The target is a TlpA disulfide reductase family protein from Xanthocytophaga flavus.

Target sequence: MAPDFVQSDTAGRQVHLSDFKGKYVLVDFWASWCSPCRQESPYLVKAYQQFKNKNFTILSISLDKNATNWQKAITADKLTWTHVSDLNFWKNAVAVQYSVDSIPFNLLLDPAGKIIALNLRTDAIEETLKAVLK

Starting nanobody, the binder, numbered sequentially along its chain: QVQLQESGGGLVQAGGSLRLSCAASGRTYILSLVAWFRQTPGKEREFVAAITESDGATLYADSVKGRLTISRGNAKNTVSLQMNVLKPDDTAVYYCAASRLAVITDPDYWGQGTQVTVSS

In silico complex, binder last:
Amino acid sequence: MAPDFVQSDTAGRQVHLSDFKGKYVLVDFWASWCSPCRQESPYLVKAYQQFKNKNFTILSISLDKNATNWQKAITADKLTWTHVSDLNFWKNAVAVQYSVDSIPFNLLLDPAGKIIALNLRTDAIEETLKAVLK
Amino acid sequence: QVQLQESGGGLVQAGGSLRLSCAASGRTYILSLVAWFRQTPGKEREFVAAITESDGATLYADSVKGRLTISRGNAKNTVSLQMNVLKPDDTAVYYCAASRLAVITDPDYWGQGTQVTVSS
């Protein structure tokens, strides 16, 4: 089971992982300054657009320090799902809690919050969601 | 096709250590994830640990965090499970599993299992 957490979205609203119970969730760790993360953005966008209406969403946790850079990257890369951060770089509380020491990194959760896949990259994101979401 | 062979099981005293190994053969280039599961009689198989082939990312069950370590083995196409500070509750058949996708809930391939017995 994935541990619950809370962080603020870009508007300052608190978002809990538990708010997403009942959906498949790709929990994504990234940052605007992370070039490999930015290279993954098109694959995440493709997967989100294809599956967002099939009981699926993405929750992205950013290891940014600068809110402006964070928000600019979201807009530039068209990351139109829920984004949270505490703007603490590698000390991001969720990244510490999940022992994330390298990004990009992700976990796929089922509707009960159970981790069912980890660290999907590029085309594997879509391929795995096709297999899992049937 | 992929075949998985576990080794390294056995009897060990509580507090002791054991290292399990999983050797993969066949079409191993299609694998994205290797994992360890364990099963005690009368219970379902439970997830223990996984490692991705792409970048070596790891995931552990809460019950084994800090005591067990999954890593790539020294030999090609091997994965190891280092088991430290073993408890009687760790007694189980340990299975190596592998998947073409980085999914842990329904692995595509399973080994035969290796018995680990931790005596008090």

All structures and outcomes here come from a prediction model and may differ from real binding.

The first variant combined A57S in CDR2 with V103A in CDR3. A57 had packed against the target's F105 and N119, while V103 only grazed target I116, A117 and T128. The variant ranked far lower than the starting design, which remained the working design. The model could not place it confidently. Both changes reduced nonpolar character near the target, a possible cause, but their effects could not be separated.

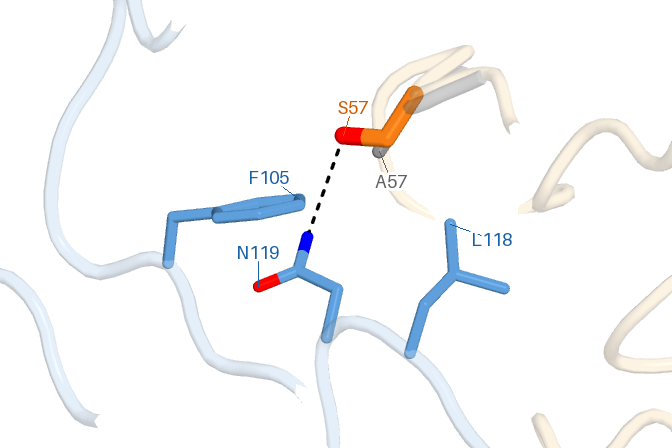
A57S near target F105, L118 and N119, with the old side chain gray, the new one orange and target residues blue. Throughout, dashed lines are the polar contacts of just the one model drawn; the text counts only contacts that most of the models share.

A102P and V103I changed neighbors in CDR3. A102 had made a backbone hydrogen bond with target L118, and V103 had only its light contacts. This pair ranked higher and became the working design. P102 kept the bond and added packing on target L120, while I103 rested against target T128. Proline may have stiffened the loop and the larger isoleucine filled spare room, though neither was tested alone.

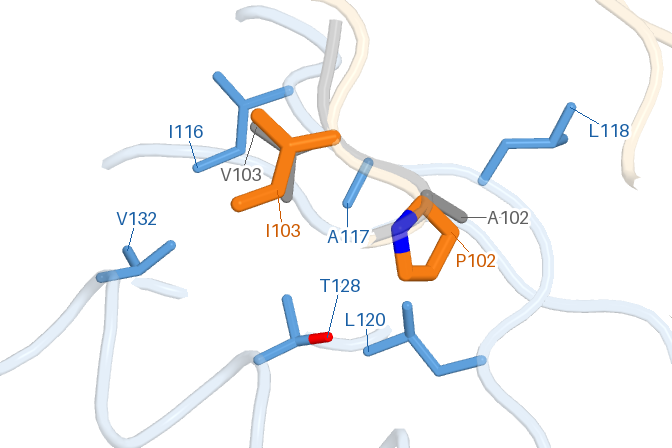
A102P and V103I beside target I116, A117, L118, L120, T128 and V132.

L101R replaced a CDR3 leucine that lay against target E127. The change was predicted to impair binding and was dropped. The arginine packed on target A131 and formed no salt bridge with E127. A nearby acid evidently did not guarantee a charge pair, and the leucine's packing was probably worth more.

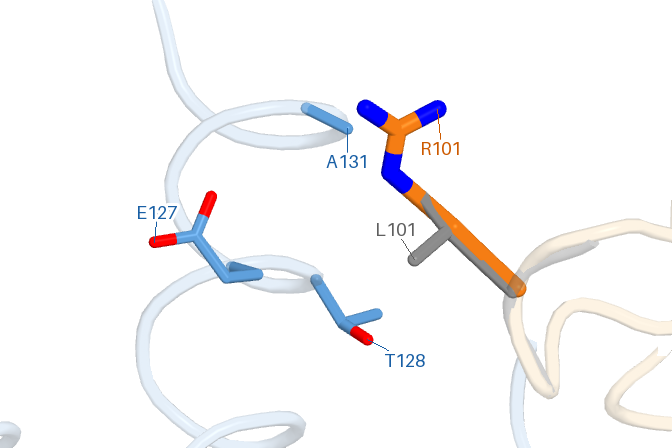
L101R with target E127, T128 and A131.

D55E came with T58G, both in CDR2. D55 had a hydrogen bond to target N119 and a salt bridge with target R121, whereas T58 just brushed target L118. The ranking was about the same, so the working design stood. E55 barely reached either partner and G58 had no steady contact. Binder T52 gained a hydrogen bond and packing with N119 as binder A57 lost its packing there. Either this compensated, or the aspartate's bonds had contributed little.

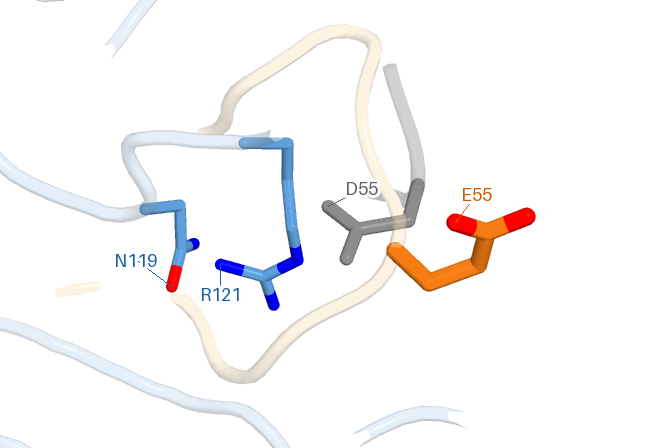
D55E beside target N119 and R121.

A57Y put a large aromatic residue where alanine had touched target F105 and N119. By the model, the variant was about as likely to bind as the working design, and it was not kept. Y57 hydrogen-bonded to the backbone of target Y98 and packed on target F105 and L118. Binder S54 gained a hydrogen bond to N119 and binder P102 packed on L118, but the salt bridge from binder D55 to target R121 disappeared. There seemed to be room for a ring, without net benefit.

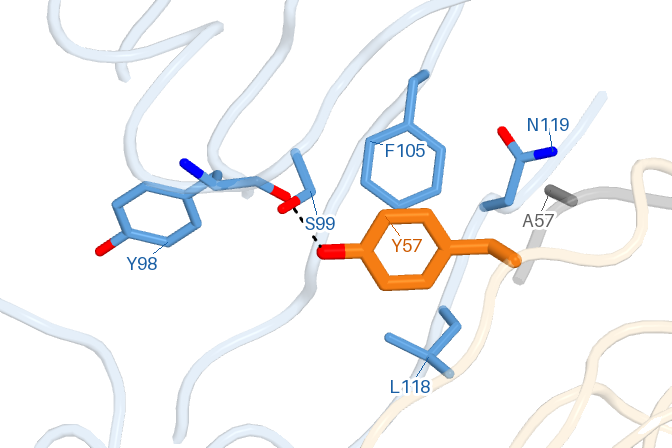
A57Y among target Y98, S99, F105, L118 and N119.

The next variant paired A57Y, again replacing the alanine on target F105 and N119, with T105L in CDR3, where threonine had packed on target I116. It ranked worse and was set aside. Y57 made the same contacts as before, and the D55 salt bridge was again lost. L105 still touched I116, and binder I104 gained packing on target L118. Since A57Y alone had been neutral, T105L was the likely cause, although the contacts did not show why.

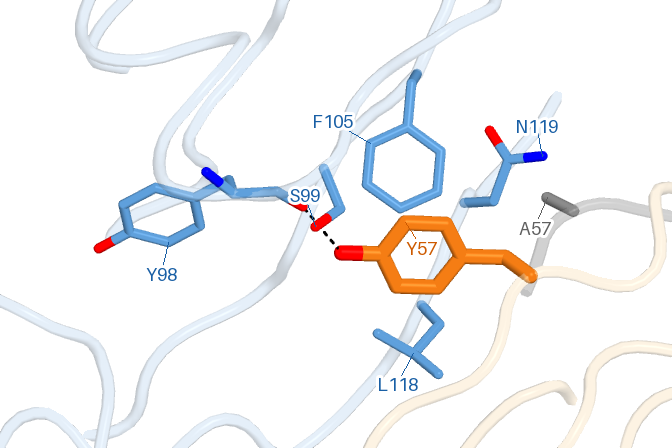
A57Y, in the variant also carrying T105L, near target Y98, S99, F105, L118 and N119.

I104V was then combined with T105L. I104 had packed on target I115 and I116 and made a backbone hydrogen bond with I116, which T105 also touched. This variant ranked far below the working design. V104 kept the bond and packed on I116 and target A117 but no longer on I115, while L105 shifted to target K114. The shorter valine may have covered this hydrophobic strand less well, adding to the apparent cost of T105L.

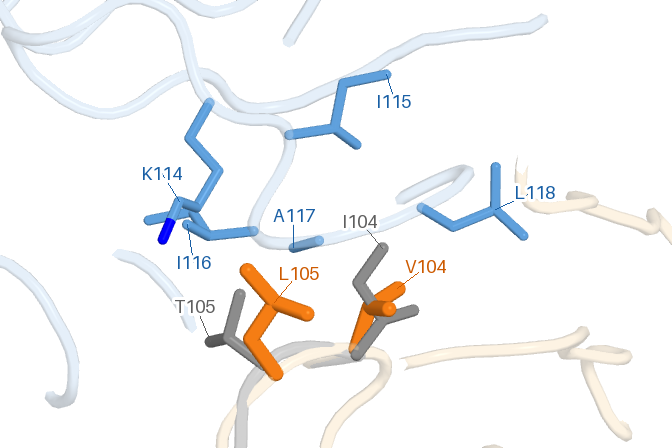
I104V and T105L along target K114, I115, I116, A117 and L118.

L59R in CDR2 was tried with P102I. L59 had covered target I115 and L118, and P102 had bonded to the L118 backbone and packed on target L120. The model judged the variant much less likely to bind, and it was discarded. No reliable complex emerged. A charge against a hydrophobic patch and the loss of proline's rigidity were both plausible causes.

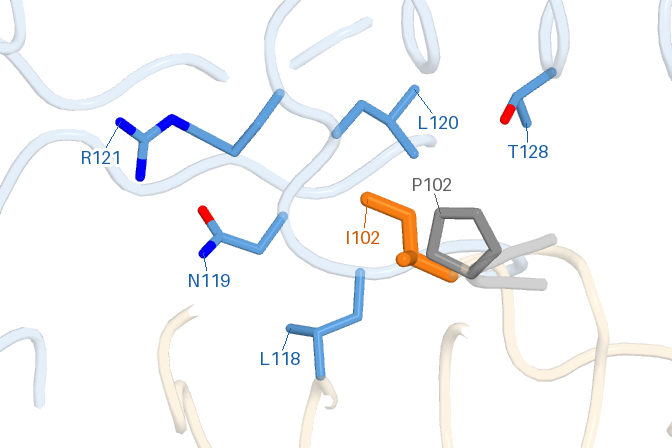
P102I, laid onto the earlier design's pose, near target L118, N119, L120, R121 and T128.

Another variant joined L59R to I103T, changing the leucine on target I115 and L118 and the isoleucine on target T128. It ranked far worse, and the working design stayed. The binder's position was again uncertain. The shared L59R became a stronger suspect, but the smaller, more polar T103 could also have weakened the packing.

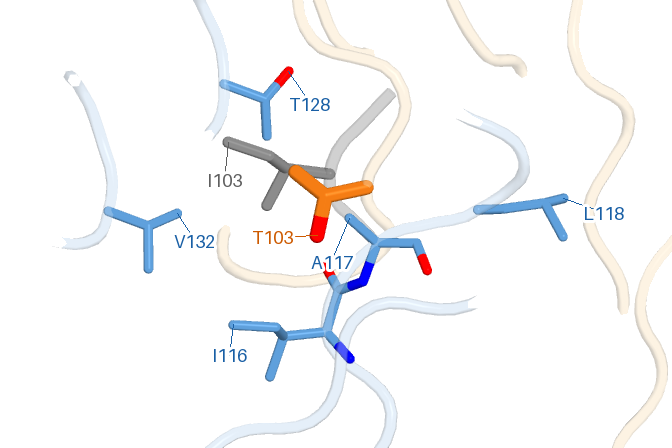
I103T, overlaid on the earlier design's pose, with target I116, A117, L118, T128 and V132.

T58L and I104M replaced the threonine that grazed target L118 and the isoleucine on target I115 and I116. Together they were predicted to impair binding, so neither was kept. L58 only brushed target F105 and L118. M104 retained the backbone bond but packed on I116 alone. Flexible methionine may have fitted the strand less snugly, though a cost from T58L could not be excluded.

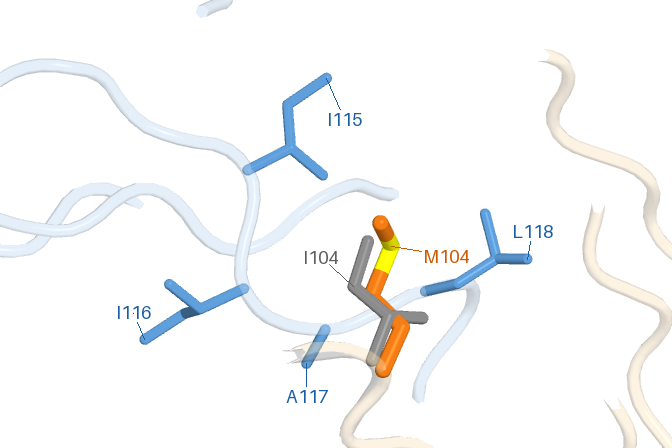
I104M against target I115, I116, A117 and L118.

L101T shortened the side chain resting on target E127. It ranked lower than the working design and was dropped. Threonine made no steady contact with the target. As with arginine, the E127 packing was lost, which suggested that leucine's reach and nonpolar shape suited this helix.

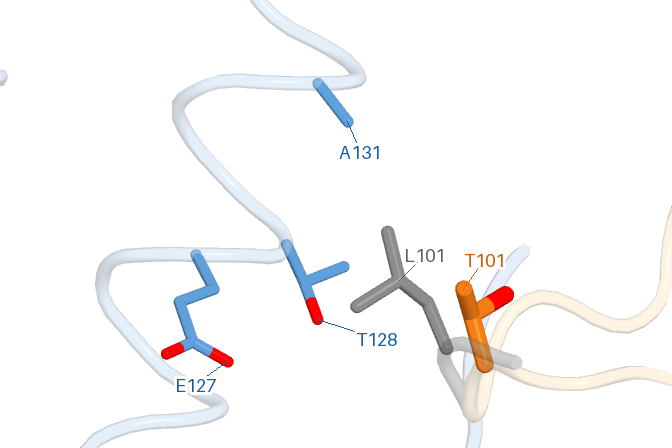
L101T near target E127, T128 and A131.

P102V and I104V altered the residues whose backbones bonded to target L118 and I116, and whose side chains touched target L120, I115 and I116. The pair ranked far worse and was not adopted. The model found no convincing placement. Valine can make the same backbone bonds in principle, so a looser loop or thinner packing was the likelier explanation.

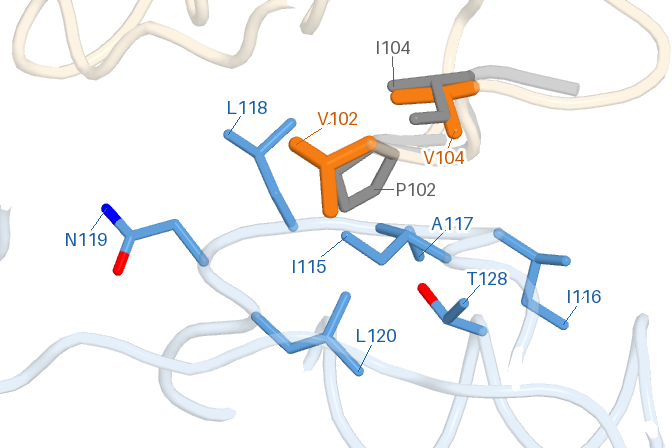
P102V and I104V with target I115 through L120 and T128.

D55Y replaced the aspartate that bonded to target N119 and formed the salt bridge with target R121. The change was predicted to improve binding and entered the working design. Y55 gave up both polar interactions and packed against R121. An aromatic ring can lie along an arginine side chain, and this may have been worth more than a salt bridge competing with water.

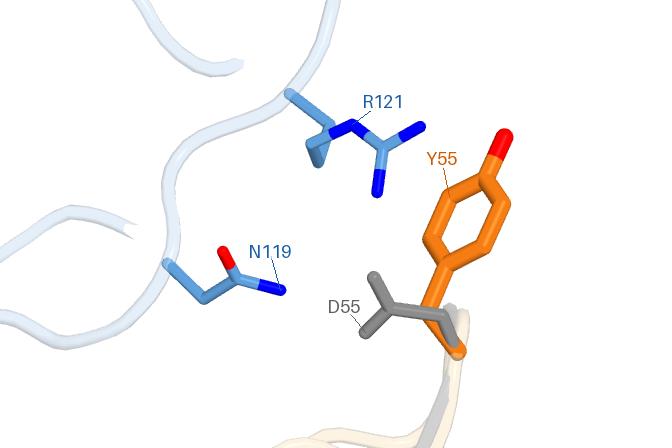
D55Y beside target N119 and R121.

E53L and S54K changed two CDR2 residues with no steady target contact. This variant ranked better, and both changes were carried forward. Neither new residue made steady contact either, so the contacts did not explain the gain. An effect on loop shape or overall charge was possible.

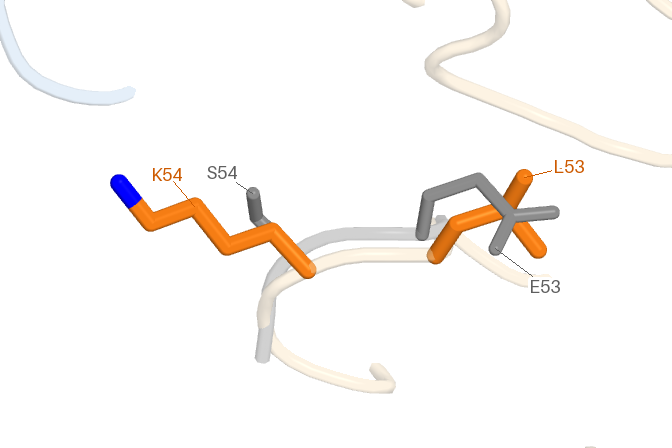
E53L and S54K, with no target residue close enough to be drawn.

Y55F was combined with P102L. Y55 had packed on target R121, and P102, besides its backbone bond to target L118, by now touched both L120 and A124 of the target. By the model, the result was less likely to bind, and it was set aside. F55 still packed on R121. L102 kept the bond and L120 but lost A124, and the salt bridge between binder R100 and target E127 vanished. This hinted that proline helped position CDR3, although the missing tyrosine hydroxyl might also have mattered.

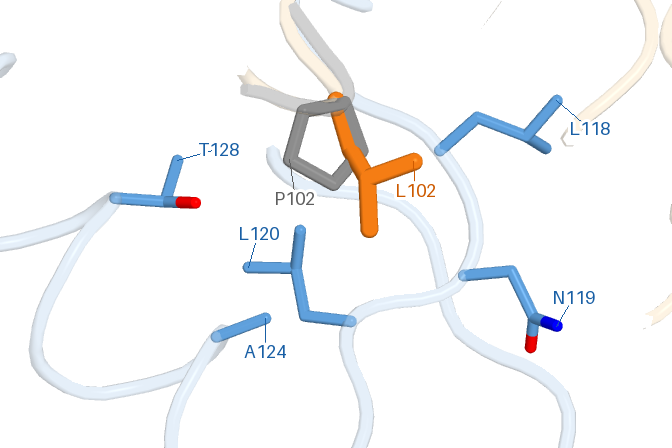
P102L near target L118, N119, L120, A124 and T128.

L101D and P102V replaced the leucine on target E127 and the proline that met target L118, L120 and A124. The variant ranked lower, leaving the working design unchanged. D101 had no steady contact. V102 kept the backbone bond and packed on L118 and L120, but not A124. Binder L33 lost its packing on L118, and binder R100 again lost its salt bridge. Repulsion between aspartate and E127 and the removal of proline could each have contributed.

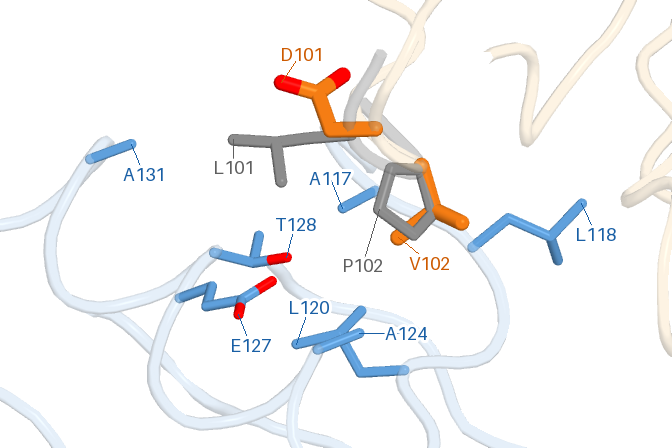
L101D and P102V with target A117, L118, L120, A124, E127, T128 and A131.

A50D in CDR2 accompanied Y55F. A50 had lightly touched target L118, and Y55 lay on target R121. The variant ranked far lower and was discarded. It could not be docked with confidence. Since F55 had preserved the R121 contact earlier, a charge placed beside hydrophobic L118 was the likelier cause, though A50D was not tested alone.

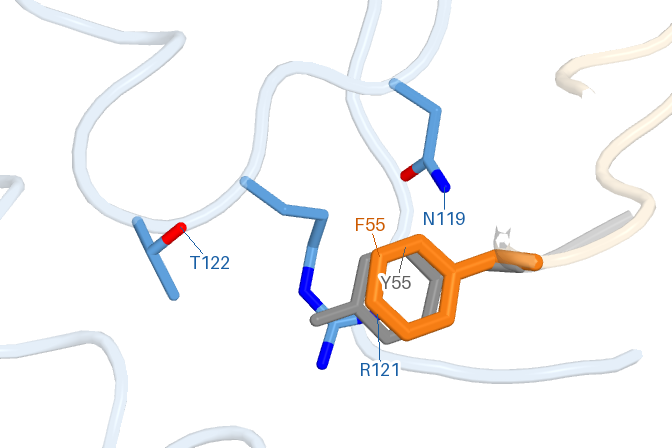
Y55F, laid onto the earlier design's pose, near target N119, R121 and T122.

I104L swapped one isomer for another. At this stage I104 packed on target I116, A117 and L118 and held its backbone bond to I116. The ranking was essentially unchanged, and isoleucine stayed. L104 kept the bond and the I116 and A117 packing, trading L118 for target I115. A branched hydrophobic residue of the same size appeared to serve equally well.

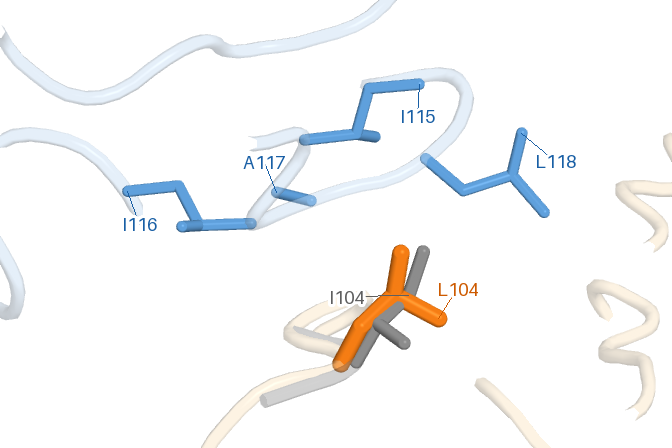
I104L along target I115, I116, A117 and L118.

The best design overall carried E53L, S54K, D55Y, A102P and V103I. It ranked far higher than the start and had a confidently predicted interface.

Final sequence: QVQLQESGGGLVQAGGSLRLSCAASGRTYILSLVAWFRQTPGKEREFVAAITLKYGATLYADSVKGRLTISRGNAKNTVSLQMNVLKPDDTAVYYCAASRLPIITDPDYWGQGTQVTVSS

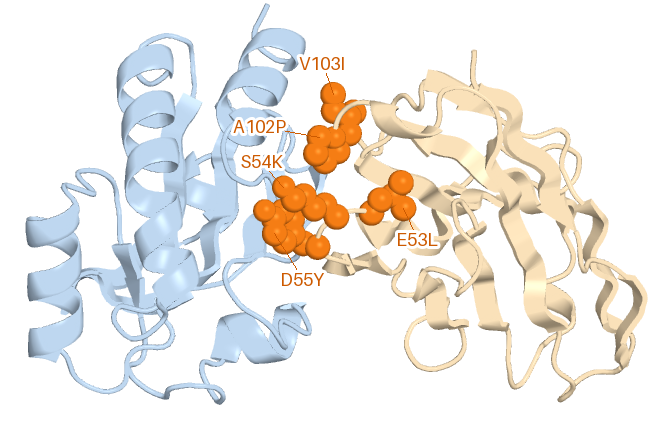
The final complex, with the target pale blue, the binder pale orange and side chains that differ from the start as orange spheres.

The predictions favored a binder that paired its CDR3 backbone with the target strand at I116 and L118, through binder positions 104 and 102, and surrounded those bonds with nonpolar packing. Proline suited 102, touching target L120 and A124, and every variant that removed it ranked lower, always alongside another change. Isoleucine at 103 covered target T128. Position 104 accepted isoleucine or leucine, while variants with valine or methionine fared worse. Binder L101 and R100 met target E127 by packing and a salt bridge, respectively, and threonine seemed preferable to leucine at 105.

Outside CDR3, binder L33, T52 and L59 enclosed target L118. Tyrosine was favored over aspartate at 55, against target R121, and either alanine or tyrosine served at 57, against target F105. The L53 and K54 pair helped for reasons the contacts left open. The model disfavored the polar and charged replacements tried at 101. Charges at binder 50 or 59, beside the target's hydrophobic strand, also looked best avoided, although that evidence came only from paired changes.